# Substitutions in a nanobody designed against UPF0102 protein BUL40_00020

The target is UPF0102 protein BUL40_00020.

Target sequence: MGQHNEFGRQGEQLAVDFLNKKGYRILERNYRYLKAEIDILALKEDTLAVVEVKTRSSNYLQDILETVSSKKMKLLVAAADNYITNIDLDLDVRFDVITILKEKQGFKINHVENAFYHF

Starting nanobody, with both chains numbered sequentially: EVQLVESGGGLVQAGGSLRLSCAASGFTFSSHEMGWYRQAPGKQRVVVASINTGGGIWYPDSVKGRFTISRDNAKNTVYLQMNSLKPEDTAVYYCAKWHYGNTYELHWGQGTQVTVSS

Predicted starting complex, target first:
């Protein structure tokens, strides 16, 4: 576990705390199905948010949007579908990104709802 | 420049209490959500209390019923009353502020050590 991995884990915790404070209930972290991994599954009202967390030490917002390939999207959809199959709720699935940018005295947190479109 | 200065940490026996204070400056205190994070050795820094500008309060289940956050806008100060302390509450406690804008900006202070002995 290098310093980079520790930074990523802190970023994920910040995203969890942010979602909790915004009224989401965290259902799973690091949910794995086959070759897919969902960073956070969070529920608010009838919406299941499939959240990808990106942590960075620089301002590369453009790069975050460019890193979601159609292959990764298919993996995330499969994992979300598997999760939903195991619960008896009628939920709308939304694919989100939370970006965590490290700053001098703390972090900047940005939540992009519906960040993943059909590709 | 934003400054958040924590005080009130120390050594306390399990079951005891401590009151933390955070003196804030360098921003309009009454327009910011304030809170407390803690970081135990080898763990991530996690939120343990927040209080918004309208007085709305949030706690995680791990401290709910034991910790109480409050703020005094006239003194630019946020407090954390910690009761029924357990050894697992041992951590560095950080005062935090959130800025409302296009993004959420989180800032922390220097921290104050709380040690709960069995």
């Amino acid at each position: 576990m290098g310093q980079h991995n520790e930074f990523g884990r802190q970023g994920e915790q910040l995203a969890v705390d942010f979602l909790n404070k915004k009224g989401y209930r965290i259902l799973e972290r690091n949910y794995r199905y086959l070759k897919a991994e969902i960073d956070i599954l969070a529920l608010k009202e009838d919406t299941l948010a499939v959240v990808e967390v990106k942590t960075r030490s620089s301002n590369y917002l453009q790069d975050i949007l460019e890193t979601v390939s159609s292959k990764k999207m298919k993996l995330l959809v499969a994992a979300a579908d598997n999760y939903i199959t195991n619960i008896d709720l009628d939920l709308d699935v939304r694919f989100d990104v939370i970006t965590i940018l490290k700053e001098k005295q703390g972090f900047k947190i940005n939540h992009v709802e519906n960040a993943f479109y059909h590709f | 420049e934003v400054q958040l200065v924590e005080s009130g940490g120390g050594l306390v026996q399990a079951g005891g209490s401590l009151r933390l204070s955070c003196a804030a400056s360098g921003f309009t205190f009454s327009s910011h959500e304030m809170g407390w994070y803690r970081q135990a050795p080898g763990k991530q820094r996690v939120v343990v209390a927040s209080i918004n500008t309208g007085g709305g309060i949030w706690y995680p289940d791990s401290v709910k019923g034991r910790f109480t956050i409050s703020r005094d806008n006239a003194k630019n100060t946020v407090y954390l009353q910690m009761n029924s302390l357990k050894p697992e509450d041992t951590a560095v406690y950080y005062c935090a502020k959130w800025h409302y804008g296009n993004t959420y900006e989180l800032h922390w202070g220097q921290g104050t050590q709380v040690t709960v002995s069995s």

The structures here are computed, so every effect on binding is a prediction, not a measurement.

## 1. Trp58Tyr

Trp58Tyr, in the binder's CDR2 loop, gives stronger predicted binding, and this mutant becomes the incumbent, the design that the next substitution is made in and judged against. Tryptophan and tyrosine both rest against the target's helical residues Asn20 and Lys21. The smaller ring with its polar hydroxyl may suit this polar surface better, although the unchanged partners offer no clear explanation.

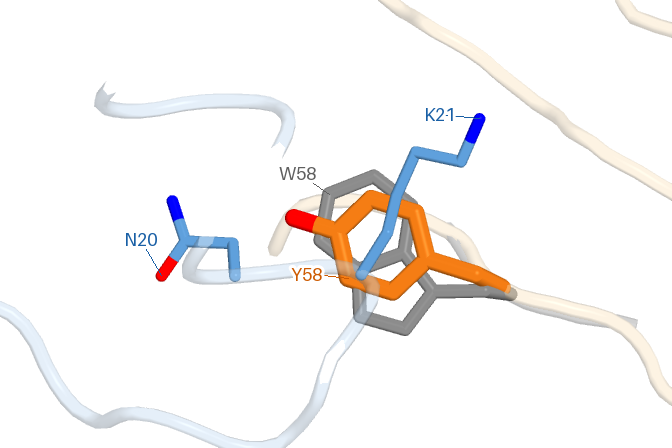
Binder substitution Trp58Tyr, with the old side chain in gray, the new one in orange, and target Asn20 and Lys21 in blue. These views use one predicted model apiece and draw its polar contacts as dashes; the description keeps to bonds found in a majority of the models.

## 2. His99Ser

His99Ser, in the binder's CDR3, is predicted to be neutral, and the incumbent stays. Neither histidine nor the much smaller serine keeps up a contact with the target, which probably explains why the exchange matters so little.

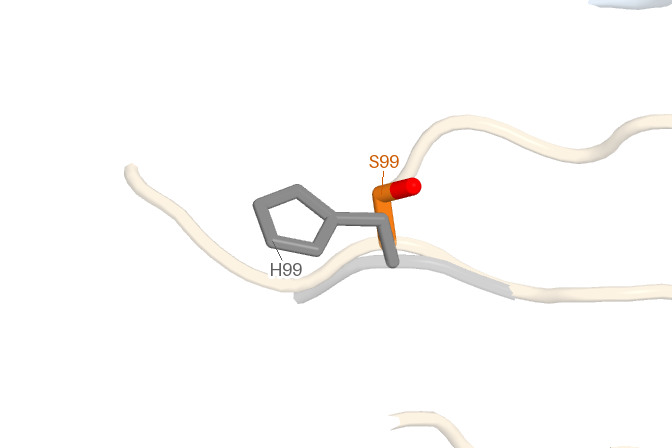
Binder substitution His99Ser, with no target residue near enough to draw.

## 3. Ile57Thr

Predicted binding is about the same with Ile57Thr in CDR2, so the substitution is not kept. Binder position 57 has no lasting contact with the target as either isoleucine or threonine. Being next in sequence to an interface residue, here the binder's Tyr58, does not put a side chain in the interface.

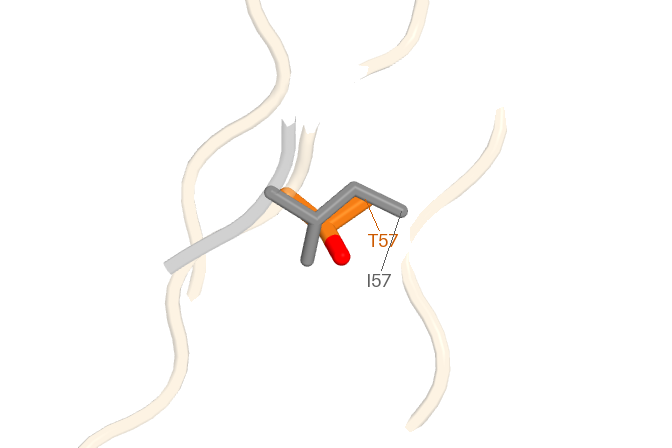
Binder substitution Ile57Thr, too far from the target for any of its residues to appear.

## 4. Tyr104Glu

Tyr104Glu, in CDR3, is predicted to be deleterious and is dropped. In the incumbent, the binder's Tyr104 lies against target Phe18 and Ile109, and its backbone hydrogen-bonds to that of Ile109. The mutant cannot be placed reliably on the target, so its contacts are unknown. A charged carboxylate is plausibly a poor replacement for a ring beside hydrophobic side chains.

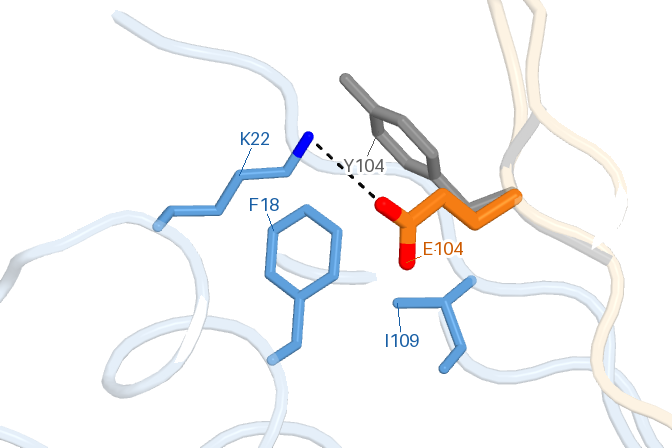
Binder substitution Tyr104Glu beside target Phe18, Lys22 and Ile109.

## 5. Tyr104Met

With Tyr104Met, predicted binding is weaker, and tyrosine stays. Methionine is hydrophobic and could in principle cover target Phe18 and Ile109 as tyrosine does, yet the mutant has no dependable bound arrangement. This suggests that the site needs more than a greasy side chain, perhaps tyrosine's rigid shape or polar tip.

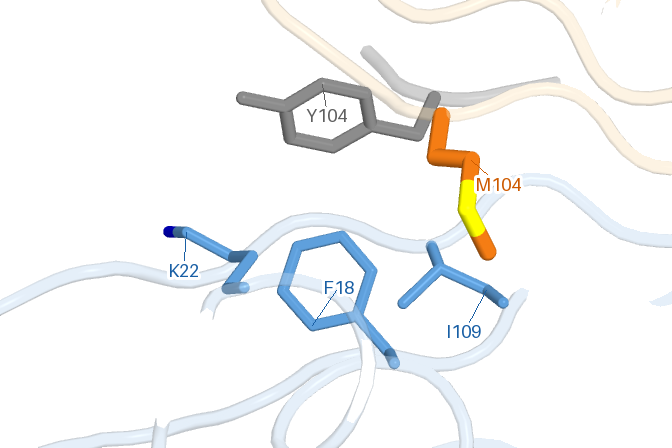
Target Phe18, Lys22 and Ile109 around binder substitution Tyr104Met.

## 6. Ser50Arg

Ser50Arg, in CDR2, weakens predicted binding and is set aside. The binder's Ser50 only grazes target Lys21, and with arginine the geometry of the complex becomes uncertain. A long, positive side chain may crowd this spot or repel the lysine. A residue that makes little contact can still occupy a position with little tolerance for change.

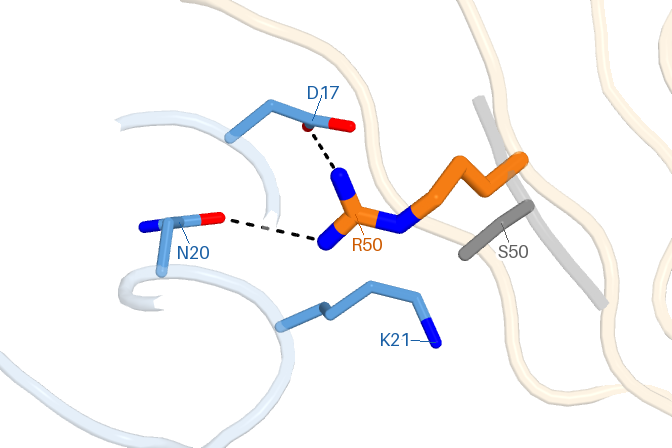
Binder substitution Ser50Arg with target Asp17, Asn20 and Lys21.

## 7. Asn102Gly

Asn102Gly, in CDR3, is predicted to be beneficial, making Trp58Tyr + Asn102Gly the incumbent. The asparagine only brushes target Asn110, and glycine has no persistent contact at all, so direct contacts do not explain the gain. Glycine allows backbone angles that are difficult for other residues, and it may help the loop settle where it leads into the binder's Tyr104.

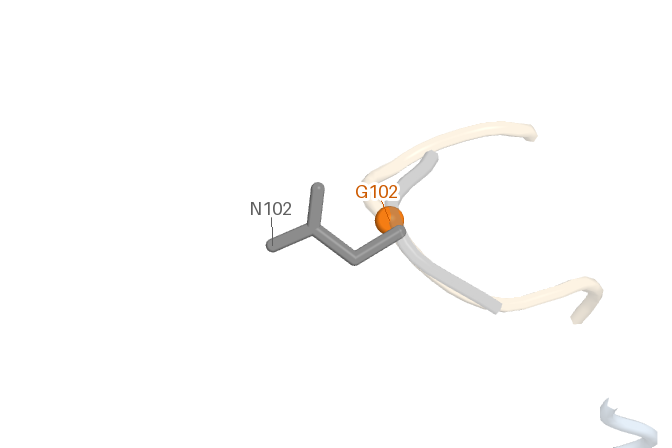
Binder substitution Asn102Gly, with no target residue within drawing range.

## 8. His107Gln

His107Gln, at the end of CDR3, leaves predicted binding essentially unchanged and is not adopted. Histidine makes only glancing contact with the target's loop residues Gln105 and Gly106, whereas glutamine leans on target Gln105 and hydrogen-bonds to it. The new bond may merely replace bonds to water, a common reason why an added polar contact brings no net gain.

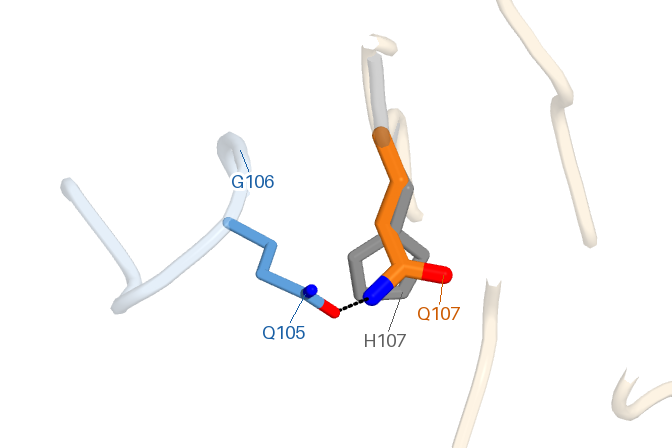
Binder substitution His107Gln next to target Gln105 and Gly106.

## 9. Tyr104Phe

Predicted binding is far weaker with Tyr104Phe, and the incumbent stands. In this incumbent, the binder's Tyr104 sits against target Phe18 and Lys22, hydrogen-bonds to Lys22, and keeps its backbone pairing with target Ile109. Phenylalanine lacks only the hydroxyl, yet the mutant has no trustworthy placement on the target. The inference is that the hydroxyl matters greatly here and that a ring alone is insufficient.

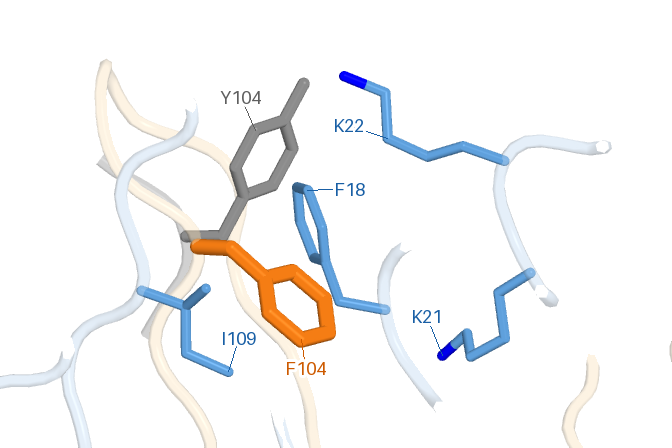
Binder substitution Tyr104Phe among target Phe18, Lys21, Lys22 and Ile109.

## 10. Glu105Ser

The CDR3 substitution Glu105Ser is predicted to be neutral and is not carried forward. The binder's glutamate lies along target Lys108, while serine just skims target Phe107 and Lys108. The glutamate forms a salt bridge with that lysine in the starting design but not in the incumbent, which fits the idea that its charge contributes little.

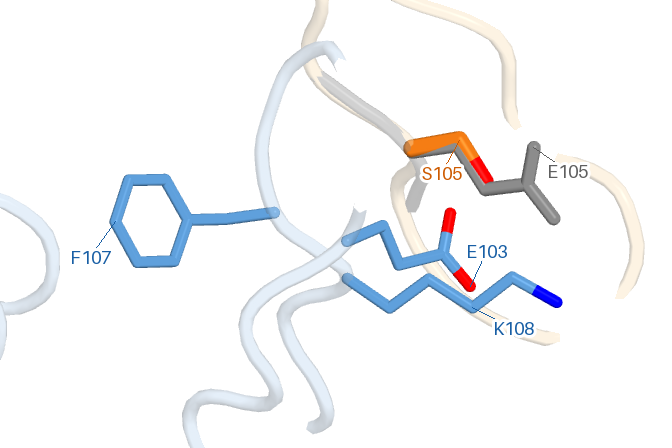
Binder substitution Glu105Ser with target Glu103, Phe107 and Lys108.

## 11. His99Ser

His99Ser, now made alongside the binder's Gly102, again has no appreciable effect on predicted binding, so histidine remains. Neither side chain engages the target in a sustained way. Whatever the nearby glycine does to CDR3, it does not appear to make this exchange matter.

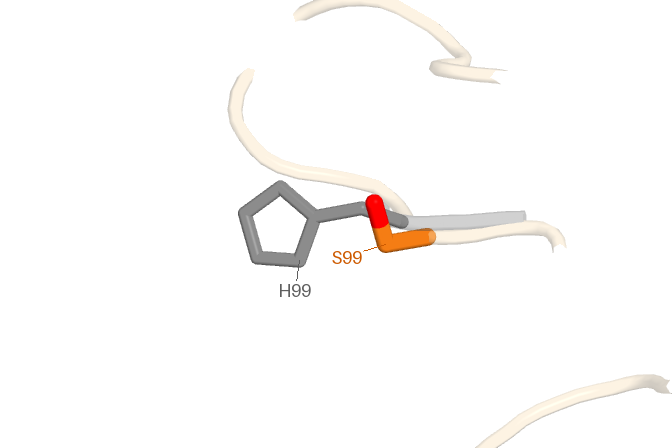
Close-up of binder substitution His99Ser, with no target residue close enough to show.

## 12. Tyr58Trp

The reversion Tyr58Trp is predicted to be deleterious, and the incumbent keeps tyrosine. Tyrosine covers target Asn20 and Lys21, but the restored tryptophan rests only on Asn20. Elsewhere, the hydrogen bond from binder Tyr104 to target Lys22 disappears.

These losses may contribute, although the starting design makes both contacts with tryptophan in place. The firmer lesson is that the predictions prefer tyrosine at binder position 58 both with and without Gly102.

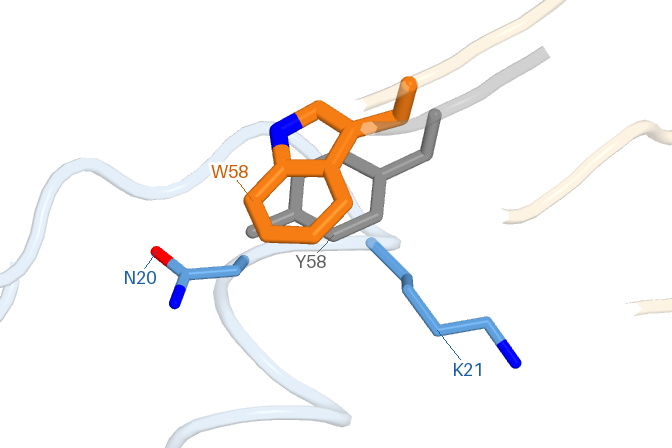
Binder substitution Tyr58Trp beside target Asn20 and Lys21.

## 13. Tyr104Glu

Made in the current incumbent, Tyr104Glu gives much weaker predicted binding and is discarded. Once more, no reliable bound structure emerges. Glutamate could in principle pair with target Lys22, tyrosine's hydrogen-bond partner, but it has no ring to lay against target Phe18. A complementary charge apparently cannot make up for what tyrosine supplies.

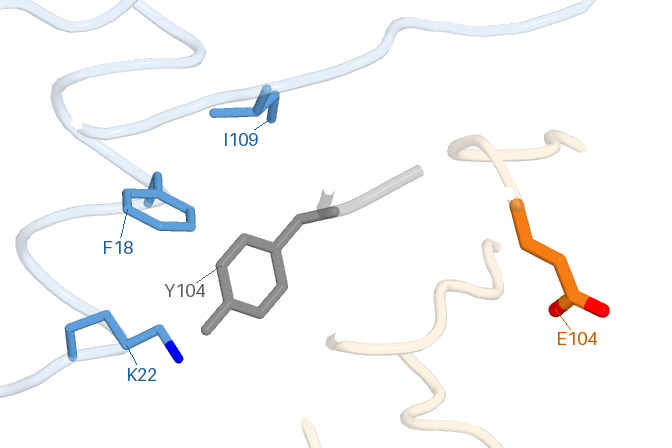
Binder substitution Tyr104Glu, overlaid on the earlier design's pose, with target Phe18, Lys22 and Ile109.

## 14. Glu33Trp

Glu33Trp, in CDR1, is predicted to be strongly deleterious, leaving the incumbent in place. The binder's Glu33 forms a salt bridge with target Lys21, which tryptophan cannot do, and how the mutant would sit on the target is unresolved. Loss of the charge and addition of a bulky ring are both plausible causes, and this mutant cannot separate them.

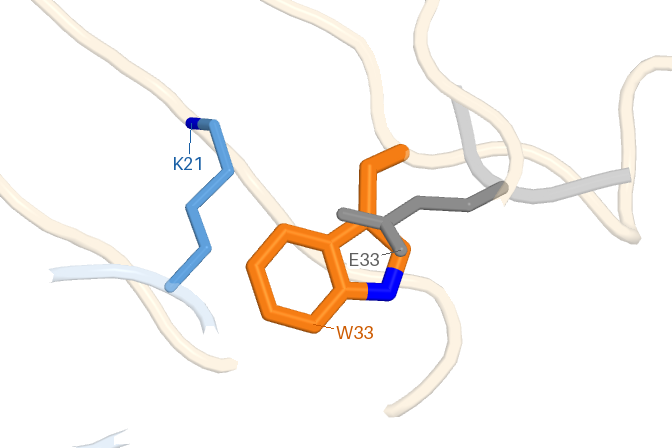
Binder substitution Glu33Trp near target Lys21.

## 15. Thr103Ile

Predicted binding holds about level with Thr103Ile in CDR3, and threonine is retained. Threonine makes marginal contact with target Lys108 and Ile109, while isoleucine settles against Lys108 and Asn110 on the same strand. Those partners are polar, so the extra hydrophobic surface may have little to gain from them.

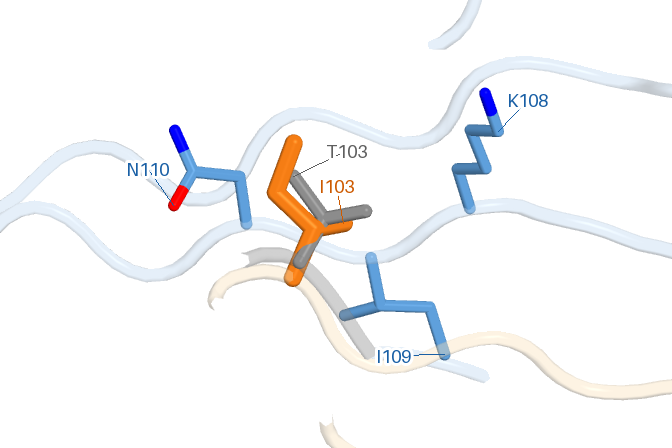
Binder substitution Thr103Ile alongside target Lys108, Ile109 and Asn110.

## 16. Tyr104Ile

Tyr104Ile sharply weakens predicted binding and is rejected. Here the mutant's contacts can be examined: isoleucine nestles against target Phe18 and Ile109 and preserves the backbone hydrogen bond to Ile109. Missing are tyrosine's packing and hydrogen bond with target Lys22. Together with the glutamate, methionine and phenylalanine mutants, this suggests that the position needs a ring and a hydrogen-bonding tip in the same side chain.

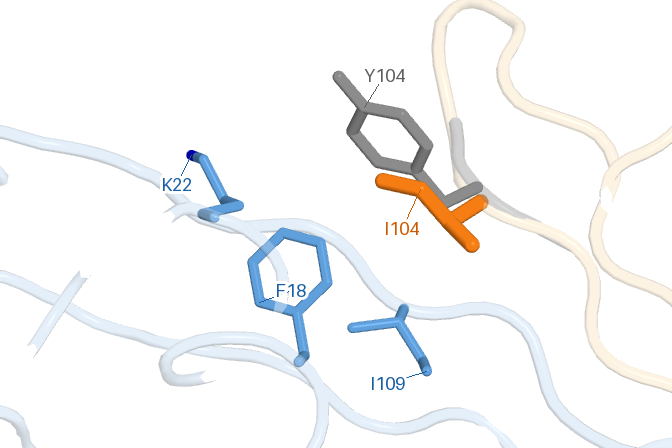
Binder substitution Tyr104Ile with target Phe18, Lys22 and Ile109.

## 17. Leu106Ile

Leu106Ile, in CDR3, is predicted to be deleterious, so leucine stays. Both residues pair through the backbone with target Phe107. Isoleucine adds a contact with target Ile109, and the binder's Val2 gains a backbone hydrogen bond to target Gln105, so the contacts do not account for the result. Isoleucine branches closer to the backbone than leucine and may fit less comfortably.

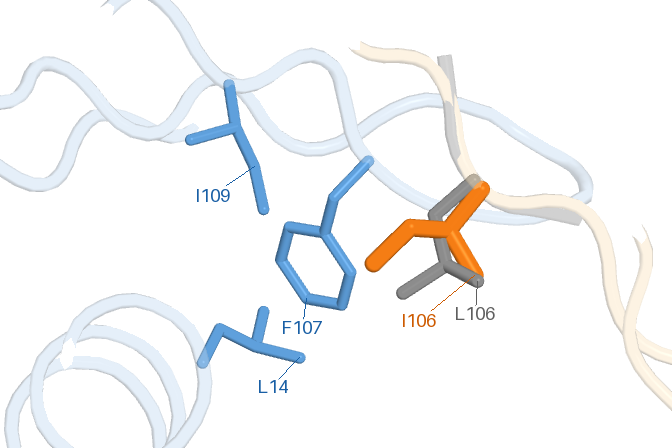
Target Leu14, Phe107 and Ile109 around binder substitution Leu106Ile.

## 18. Trp98Glu

With Trp98Glu in CDR3, predicted binding is stronger, and the mutant becomes the incumbent. Tryptophan simply lies against target Lys21, whereas glutamate forms a salt bridge with it. The surroundings also rearrange: binder Tyr37 gains a hydrogen bond to target Lys21, binder Glu33 loses its salt bridge to that lysine, and binder Tyr104 loses its hydrogen bond to target Lys22.

One salt bridge thus replaces another. The likely advantage is a better polar environment around the lysine's charge, though the individual contacts cannot be weighed separately.

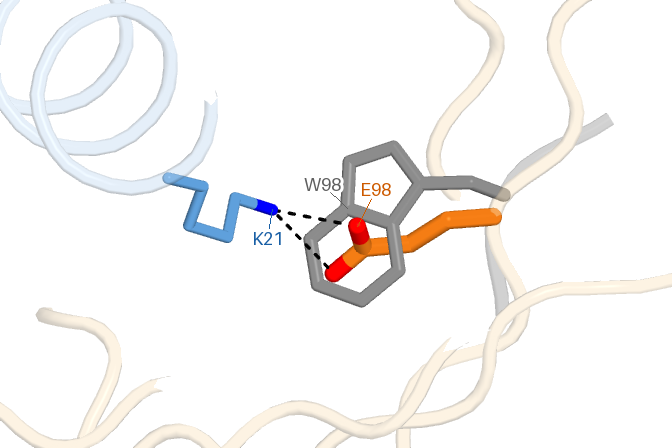
Binder substitution Trp98Glu beside target Lys21.

## The resulting design

The best design overall is Trp58Tyr + Trp98Glu + Asn102Gly. Its predicted binding is far stronger than that of the starting nanobody, and its interface is modeled with moderate confidence.

Final sequence: EVQLVESGGGLVQAGGSLRLSCAASGFTFSSHEMGWYRQAPGKQRVVVASINTGGGIYYPDSVKGRFTISRDNAKNTVYLQMNSLKPEDTAVYYCAKEHYGGTYELHWGQGTQVTVSS

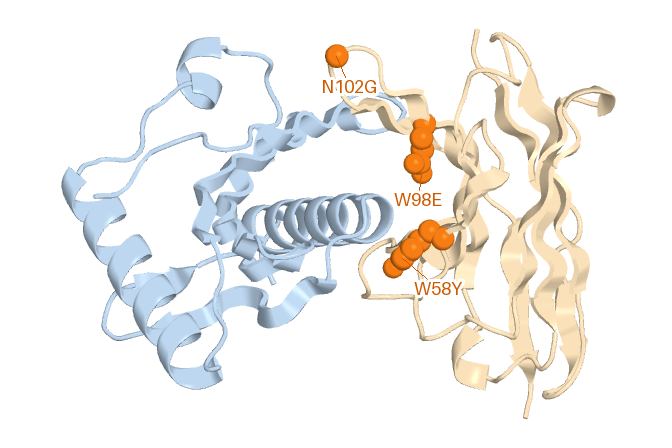
The whole final complex, with the target in pale blue, the binder in pale orange, and side chains that differ from the start as orange spheres.

## What this target wants from a binder

The predictions favor acidic and hydrogen-bonding partners around target Lys21. In the final model, the binder's Glu98 forms the salt bridge, its Tyr37 and Tyr104 supply hydrogen bonds, and its Tyr58 lies against the lysine and neighboring Asn20. Glutamate at binder position 98 and tyrosine at 58 are each preferred to tryptophan. Arginine at 50 and tryptophan at 33 are disfavored, although both are tested only before Glu98 takes over the salt bridge.

In CDR3, the predictions favor tyrosine at 104 over every replacement tried. Its ring finally rests on target Phe18 and Ile109, and its hydrogen bond has moved from target Lys22 to Lys21, so the combination of ring and hydroxyl seems more important than a particular lysine partner. Leucine is preferred to isoleucine at binder position 106, and glycine to asparagine at 102.

The modeled interface also rests on backbone pairing of binder Tyr104, Leu106 and Trp108 with target Ile109, Phe107 and Gln105, respectively, with Trp108 covering target Leu14 and Phe107. Binder framework residues Gln44 to Val47 meet the target's helix at Arg9, Gln10, Gln13 and Asp17. No mutant alters these framework positions, so their preferences remain unknown.

The substitutions tried at binder positions 57, 99, 103, 105 and 107 are predicted to be neutral, even where they add contacts. Overall, the predictions favor keeping the binder's Tyr104 and Leu106, placing glycine at 102, and meeting target Lys21 with negative charge and hydroxyl groups while avoiding extra bulk or positive charge nearby.